Substitutions in a nanobody against Sclerotiniaceae cofilin

The nanobody covered a helical patch on cofilin from Sclerotiniaceae, where phenylalanine, methionine and alanine side chains lay among polar and charged neighbours. All structures and binding outcomes here were computational estimates, and none was measured.

Target sequence: MKLQKKIKWIVYKINDEGTKVVVDTSSESADWEPFREVLVNAKALNKNKTQGKGPRYAVYDFNYDLANGEGQRTKLTFISWSPDDASTFPKMMYASTKESFKRALSGLSGDELQANDEADLEENEMLKTVSKGTAALK

Starting nanobody: EVQLVESGGGLVQTGGSLRLSCTASGSISRFNIMGWYRQVPGTQYELVAGIDNGGNADYEDSVKGRFTISRDNAKNTLYLQMNSLKPEDTGMYYCAGLNFRKNSKSWGQGTQVTVSS

Co-folded model of the target and the binder:
């Protein structure tokens, strides 16, 4: 019986006007690859009105098994995506907005992830960081 | 931990020039991006200019062609050359540095720029 839906991750973006943070994409599925693809394909407007790589914020509800077999843990985690090949102004805008946006969110575990390239978006690397090395890796 | 201190602000007439400096207490090479923000009292901070480690610079449209951002890693200093100043350039100017490895940023206390008509 499915009377309730739970969001597993949300990706946020700053609107093109630079005035507010809005939802870009969300999912009830914890599948990593769709989440990774939203970040990797994220766009922002460049100064010349073309689209280029863009930063994002995300909140991801990590659920992982402990490597020692002693159960599962969950952590609602804030992720800052700032791709190295994005333009300087979008990266600065996201960095300066981040703390005020985080304060508007509730339930965060207190930990934060910073990702700058596709290697940083590897699921096991994020699990190592989120769990401080205690997660059973996938 | 790395402190940033701005200087070079002041009072200048329309059409004049100022050069802002931002001196760091440590190496600025640790910052992936450095930049300048400004604020007119009662308003939100506005991005003015940014520069990455490769020297790629971006500017807010209203200052493009008039302002030049640069960094000197040997002197641990970020600069903002401001030419053809207008009254709307008046504000408190802040230097910022971003360190993605430490997921941190450093922010100065600001230097005042006032452009009289």
């Amino acid at each position: 019986m499915k009377l309730q839906k739970k969001i597993k991750w949300i990706v946020y973006k700053i609107n093109d006007e630079g005035t507010k943070v809005v939802v870009d994409t969300s999912s009830e599925s914890a599948d990593w690859e769709p989440f990774r693809e939203v970040l990797v394909n994220a766009k922002a407007l460049n100064k010349n009105k073309t689209q280029g790589k863009g930063p994002r914020y995300a909140v991801y509800d990590f659920n992982y098994d402990l490597a020692n077999g002693e159960g599962q843990r969950t952590k609602l985690t804030f992720i800052s995506w700032s791709p190295d090949d994005a333009s300087t102004f979008p990266k600065m805008m996201y960095a300066s907005t981040k703390e005020s946006f985080k304060r508007a969110l509730s339930g965060l575990s207190g930990d934060e992830l910073q990702a700058n390239d596709e290697a940083d978006l590897e699921e096991n690397e994020m699990l190592k960081t989120v769990s401080k090395g205690t997660a059973a890796l996938k | 931990e790395v402190q940033l201190v701005e200087s070079g602000g002041g009072l200048v007439q329309t059409g004049g020039s100022l050069r802002l400096s931002c001196t760091a207490s440590g190496s600025i090479s640790r910052f992936n991006i450095m930049g300048w923000y400004r604020q007119v009292p009662g308003t939100q901070y506005e991005l003015v200019a940014g520069i990455d480690n490769g020297g790629n610079a971006d500017y807010e449209d209203s200052v493009k062609g008039r302002f030049t951002i640069s960094r000197d890693n040997a002197k641990n200093t970020l600069y903002l050359q401001m030419n053809s100043l207008k009254p709307e350039d008046t504000g408190m100017y802040y230097c910022a540095g971003l360190n993605f490895r430490k997921n941190s940023k450093s922010w100065g206390q600001g230097t005042q720029v006032t452009v009289s008509s």

Numbering ran sequentially along each chain, without an antibody scheme. At the start, binder I33, Y37, L47 and L98 surrounded target M92, while binder D58 lay against target T88 and F89.

The first variant, D52->N + N103->P, was a far poorer predicted binder than the starting design and could not be placed reliably on the target. In CDR2, D52 had only grazed target T88, whereas N103 in CDR3 had hydrogen-bonded to target K98 and E112. Proline lacks that side-chain amide and restricts the backbone, so it may have disrupted the loop, though its effect was not isolated.

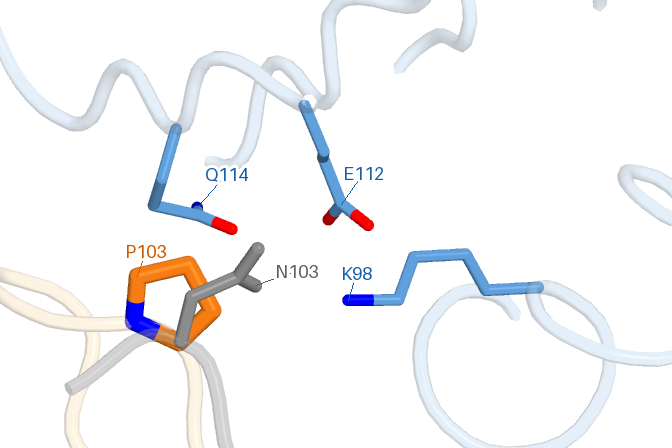
N103->P near target K98, E112 and Q114, with the old side chain gray, the new one orange and target residues blue. Only one of the repeated predictions is pictured each time, with dashes for its possible hydrogen bonds; the description keeps to bonds found in a majority of the models.

With D58->Q + F100->T, predicted affinity increased, and this variant became the incumbent. In CDR2, Q58 stayed against target T88 and F89, but the hydrogen bond moved from the backbone of T88 to that of F89. In CDR3, F100 had rested on target S82, while T100 bonded through its backbone to target Q114 and N116. The smaller residue may have let the loop approach this polar edge. Binder E60 lost contact with target F89.

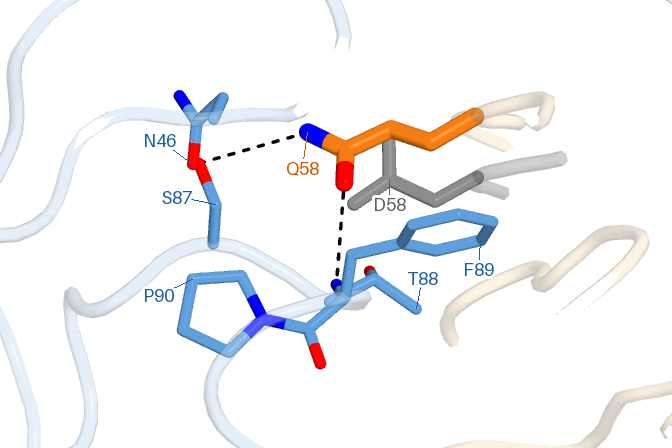
D58->Q beside target S87, T88, F89 and P90.

N103->G was predicted to strengthen binding and was carried forward. Asparagine had hydrogen-bonded to target K98, E112 and Q114, whereas glycine bonded only to K98, through its own backbone. The contacts did not explain the gain, but glycine may have eased a strained turn in CDR3.

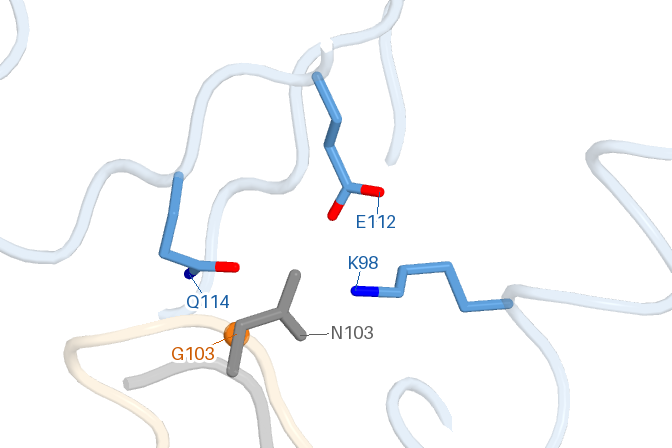
N103->G with target K98, E112 and Q114.

For G50->R + L98->I, the modelled interaction got much weaker, leaving no dependable binding geometry. G50 in CDR2 had sat close to target T88, F89 and M92, where arginine probably lacked room. Isoleucine's branching near the backbone could also have disturbed the fit of CDR3 against target M92 and A95.

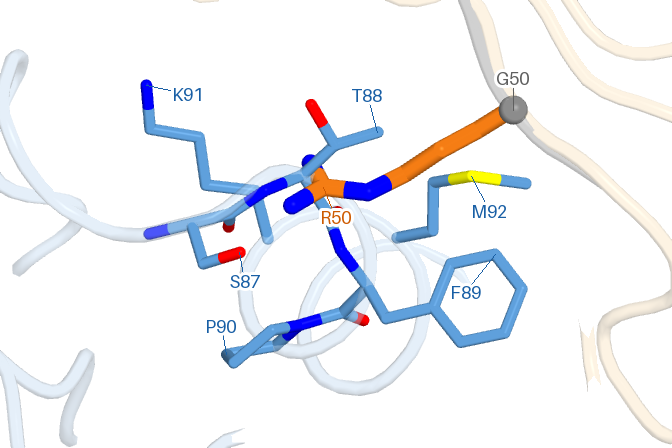
G50->R laid onto the earlier design's pose, near target T88, F89 and M92.

L98->V on its own decreased predicted affinity. The shorter side chain still touched target A95 but no longer reached M92, and binder L47 lost target M93. New contacts from binder Y37 and K105 to target S96 did not compensate, suggesting that leucine's reach mattered.

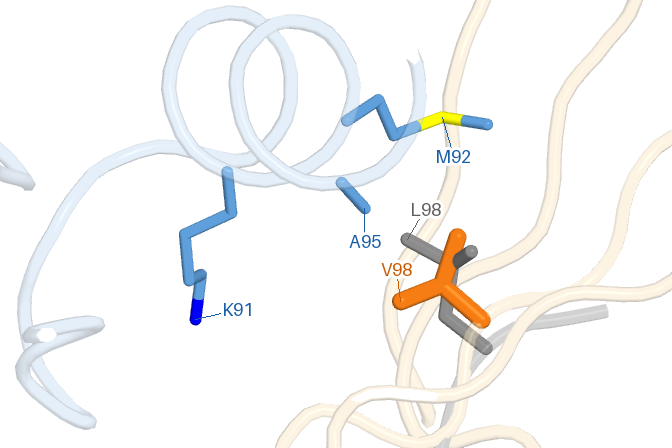
L98->V beside target K91, M92 and A95.

G35->M, in CDR1, gave a poorer predicted binder. Methionine pressed against target M92, which glycine had scarcely met, but binder Y37 lost its hold on both the side chain and the backbone of M92. Despite gains elsewhere, the added bulk seemed to displace a useful neighbour.

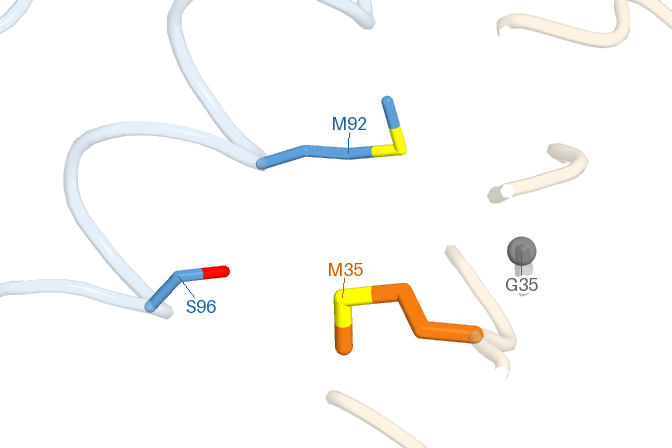
G35->M with target M92 and S96.

Under D52->E + T100->G, the modelled interaction got weaker. The longer E52 gained a hydrogen bond to target T88 and a salt bridge to target K91. G100 kept the backbone bond to target N116 but lost the one to Q114, and bonds from binder Q44 and Q58 to target T19 and S87, respectively, disappeared. A looser CDR3 may have outweighed the new charge pair.

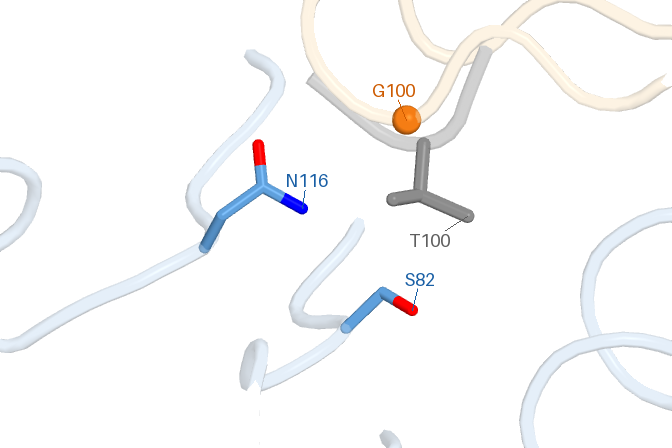
T100->G near target S82 and N116.

T100->F + K105->R, both in CDR3, sharply decreased predicted affinity. The restored phenylalanine leaned on target K91 and kept the backbone bond to Q114, but not to N116. K105 had brushed target A95 and S96, while arginine found no steady partner. Either the bulky ring or the larger charged group could have been responsible.

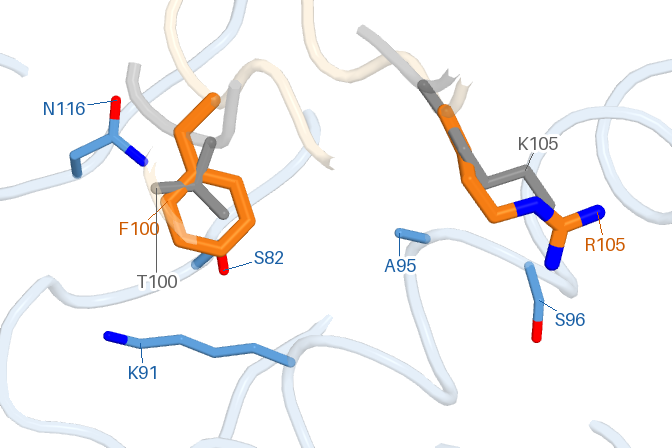
T100->F + K105->R among target S82, K91, A95, S96 and N116.

I33->T, in CDR1, was predicted to weaken binding. Isoleucine had spanned target T88, K91 and M92, but threonine reached only M92. The smaller, more polar side chain probably covered too little of the helix.

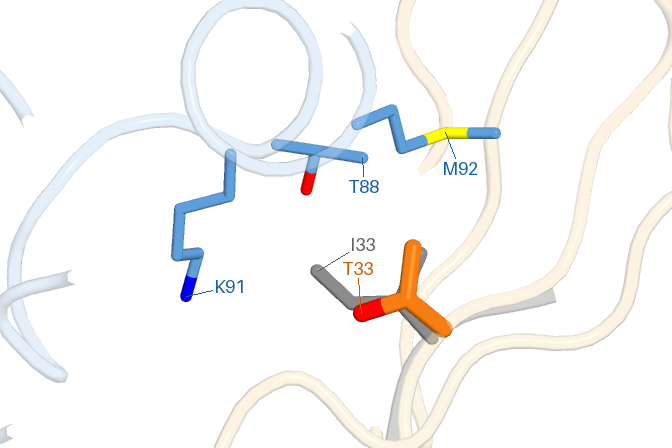
I33->T beside target T88, K91 and M92.

The CDR2 pair I51->T + Y59->S made a poorer predicted binder. Before and after, position 51 only skimmed target T88 and position 59 target F89, so their direct contacts offered little explanation. Binder Q58 lost its bond to target S87, hinting that the original residues supported the loop's shape.

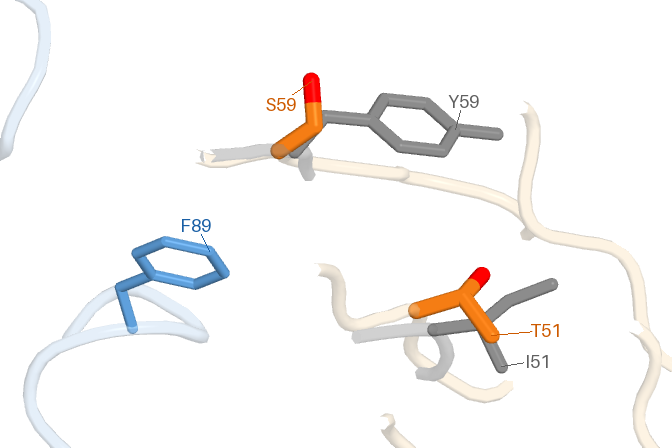
I51->T + Y59->S with target F89.

With Q58->E + K105->L, the modelled interaction got stronger, and both substitutions entered the incumbent. E58 gave up the bond to target S87 but bonded to the backbone of T88 as well as F89, plausibly because a carboxylate suits the exposed amides at the start of a helix. L105 settled onto target M92, A95 and S96, a largely nonpolar surface that lysine had hardly used. Binder Y37, E60 and L98 also gained contacts with target S96, F89 and K91, respectively. Neither substitution could be credited alone.

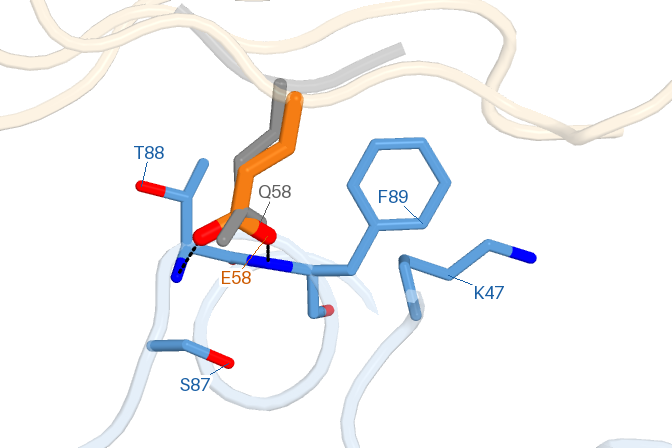
Q58->E near target K47, S87, T88 and F89.

G35->R + Y59->L was predicted to weaken binding greatly against this incumbent, and no reliable complex emerged. G35 had lain just within reach of target M92, and Y59 at the fringe of target K47 and F89. A large charged group beside the methionine was a likely obstacle, although losing the tyrosine may have contributed.

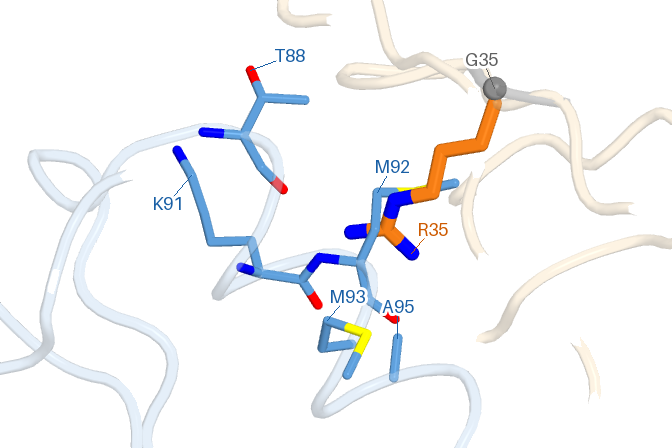
G35->R laid onto the earlier design's pose, near target K91, M92 and A95.

After G35->L alone, predicted affinity decreased steeply. Leucine made fuller contact with target M92, but binder Y37 lost its hydrogen bonds to target S96 and the M92 backbone, and binder E60 left target F89. As with methionine, filling this space appeared to cost more than it added.

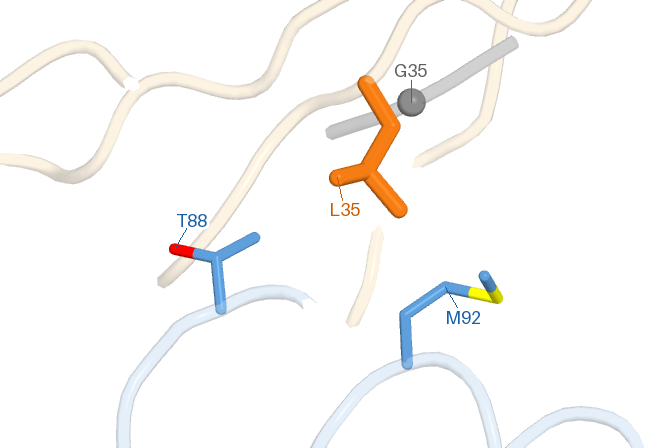
G35->L beside target T88 and M92.

G35->L + G50->L was a much poorer predicted binder, with no trustworthy placement on cofilin. The glycines had made only glancing contact, G35 with target M92 and G50 with target T88 and F89. Their value probably lay in leaving room for the helix.

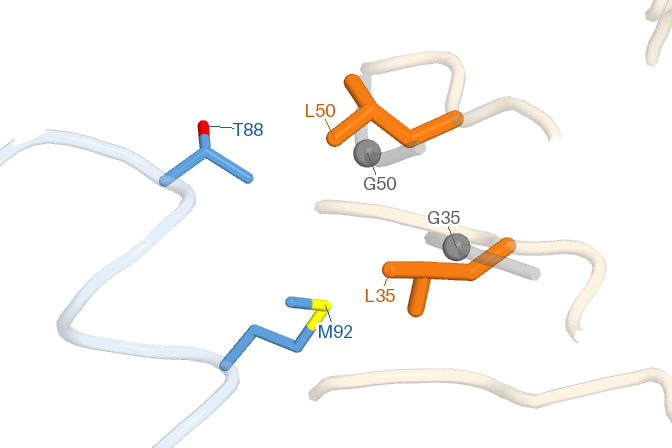
G35->L + G50->L with target T88 and M92.

G50->S + A96->V left predicted affinity about unchanged, and the incumbent stayed. Both positions had been marginal contacts. Now S50 hydrogen-bonded to target T88 and touched F89, while V96 in CDR3 met target M92. Binder Y37 and W107 no longer rested against target S96, nor binder E60 against target F89, so gains and losses may have cancelled.

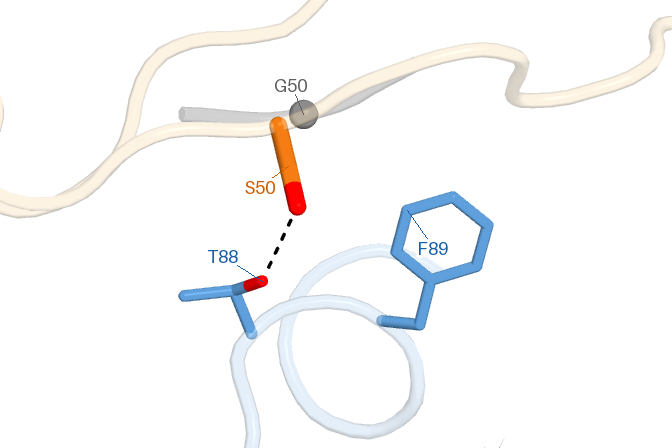
G50->S beside target T88 and F89.

With G35->N + Y59->I, the modelled interaction got far weaker. Asparagine lay against target M92, and binder Y37 lost its bond to the M92 backbone and all contact with target S96. I59 kept a faint contact with target K47 but not F89. The pattern suggested that even a modest polar side chain crowded position 35, though the pair was not separated.

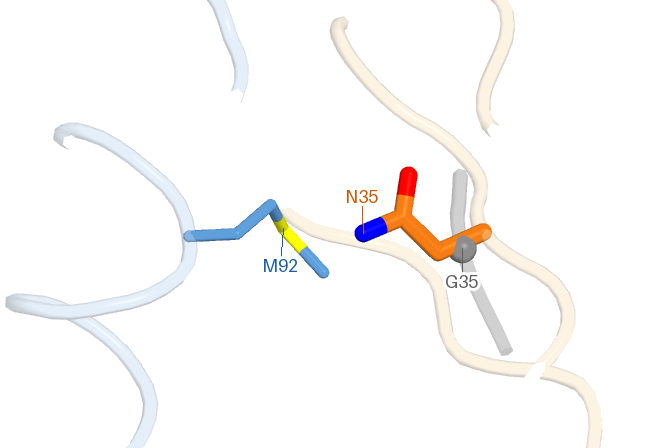
G35->N next to target M92.

The best design overall carried D58->E + F100->T + N103->G + K105->L, with position 58 having passed through glutamine. It was a far better predicted binder than the start, and its interface was modelled with confidence.

Final nanobody: EVQLVESGGGLVQTGGSLRLSCTASGSISRFNIMGWYRQVPGTQYELVAGIDNGGNAEYEDSVKGRFTISRDNAKNTLYLQMNSLKPEDTGMYYCAGLNTRKGSLSWGQGTQVTVSS

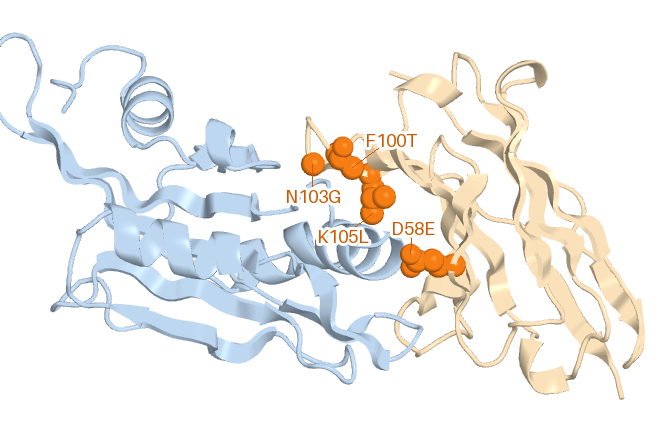
The final complex, with the target pale blue, the binder pale orange and side chains that differ from the start as orange spheres.

The predictions favored a hydrophobic cradle around target M92, built from binder I33, Y37, L47, L98 and L105, with Y37 also supplying hydrogen bonds and W107 covering target S96. At the start of the helix, they favored binder E58 against the backbone of target T88 and F89, although E58 and L105 were only assessed together. Along the polar edge, small CDR3 residues bonded through their backbones, T100 to target Q114 and N116 and G103 to target K98, while binder R101 paired with target D120.

The predictions also favored open space, with glycine at binder position 35 and glycine or perhaps serine at 50. They disfavored bulk at those sites and shorter side chains at 33 and 98. On the less direct evidence of paired substitutions, they also disfavored proline at 103 and replacing Y59 or T100. An added contact was no advantage in the variants where Y37 lost its grip on the target helix.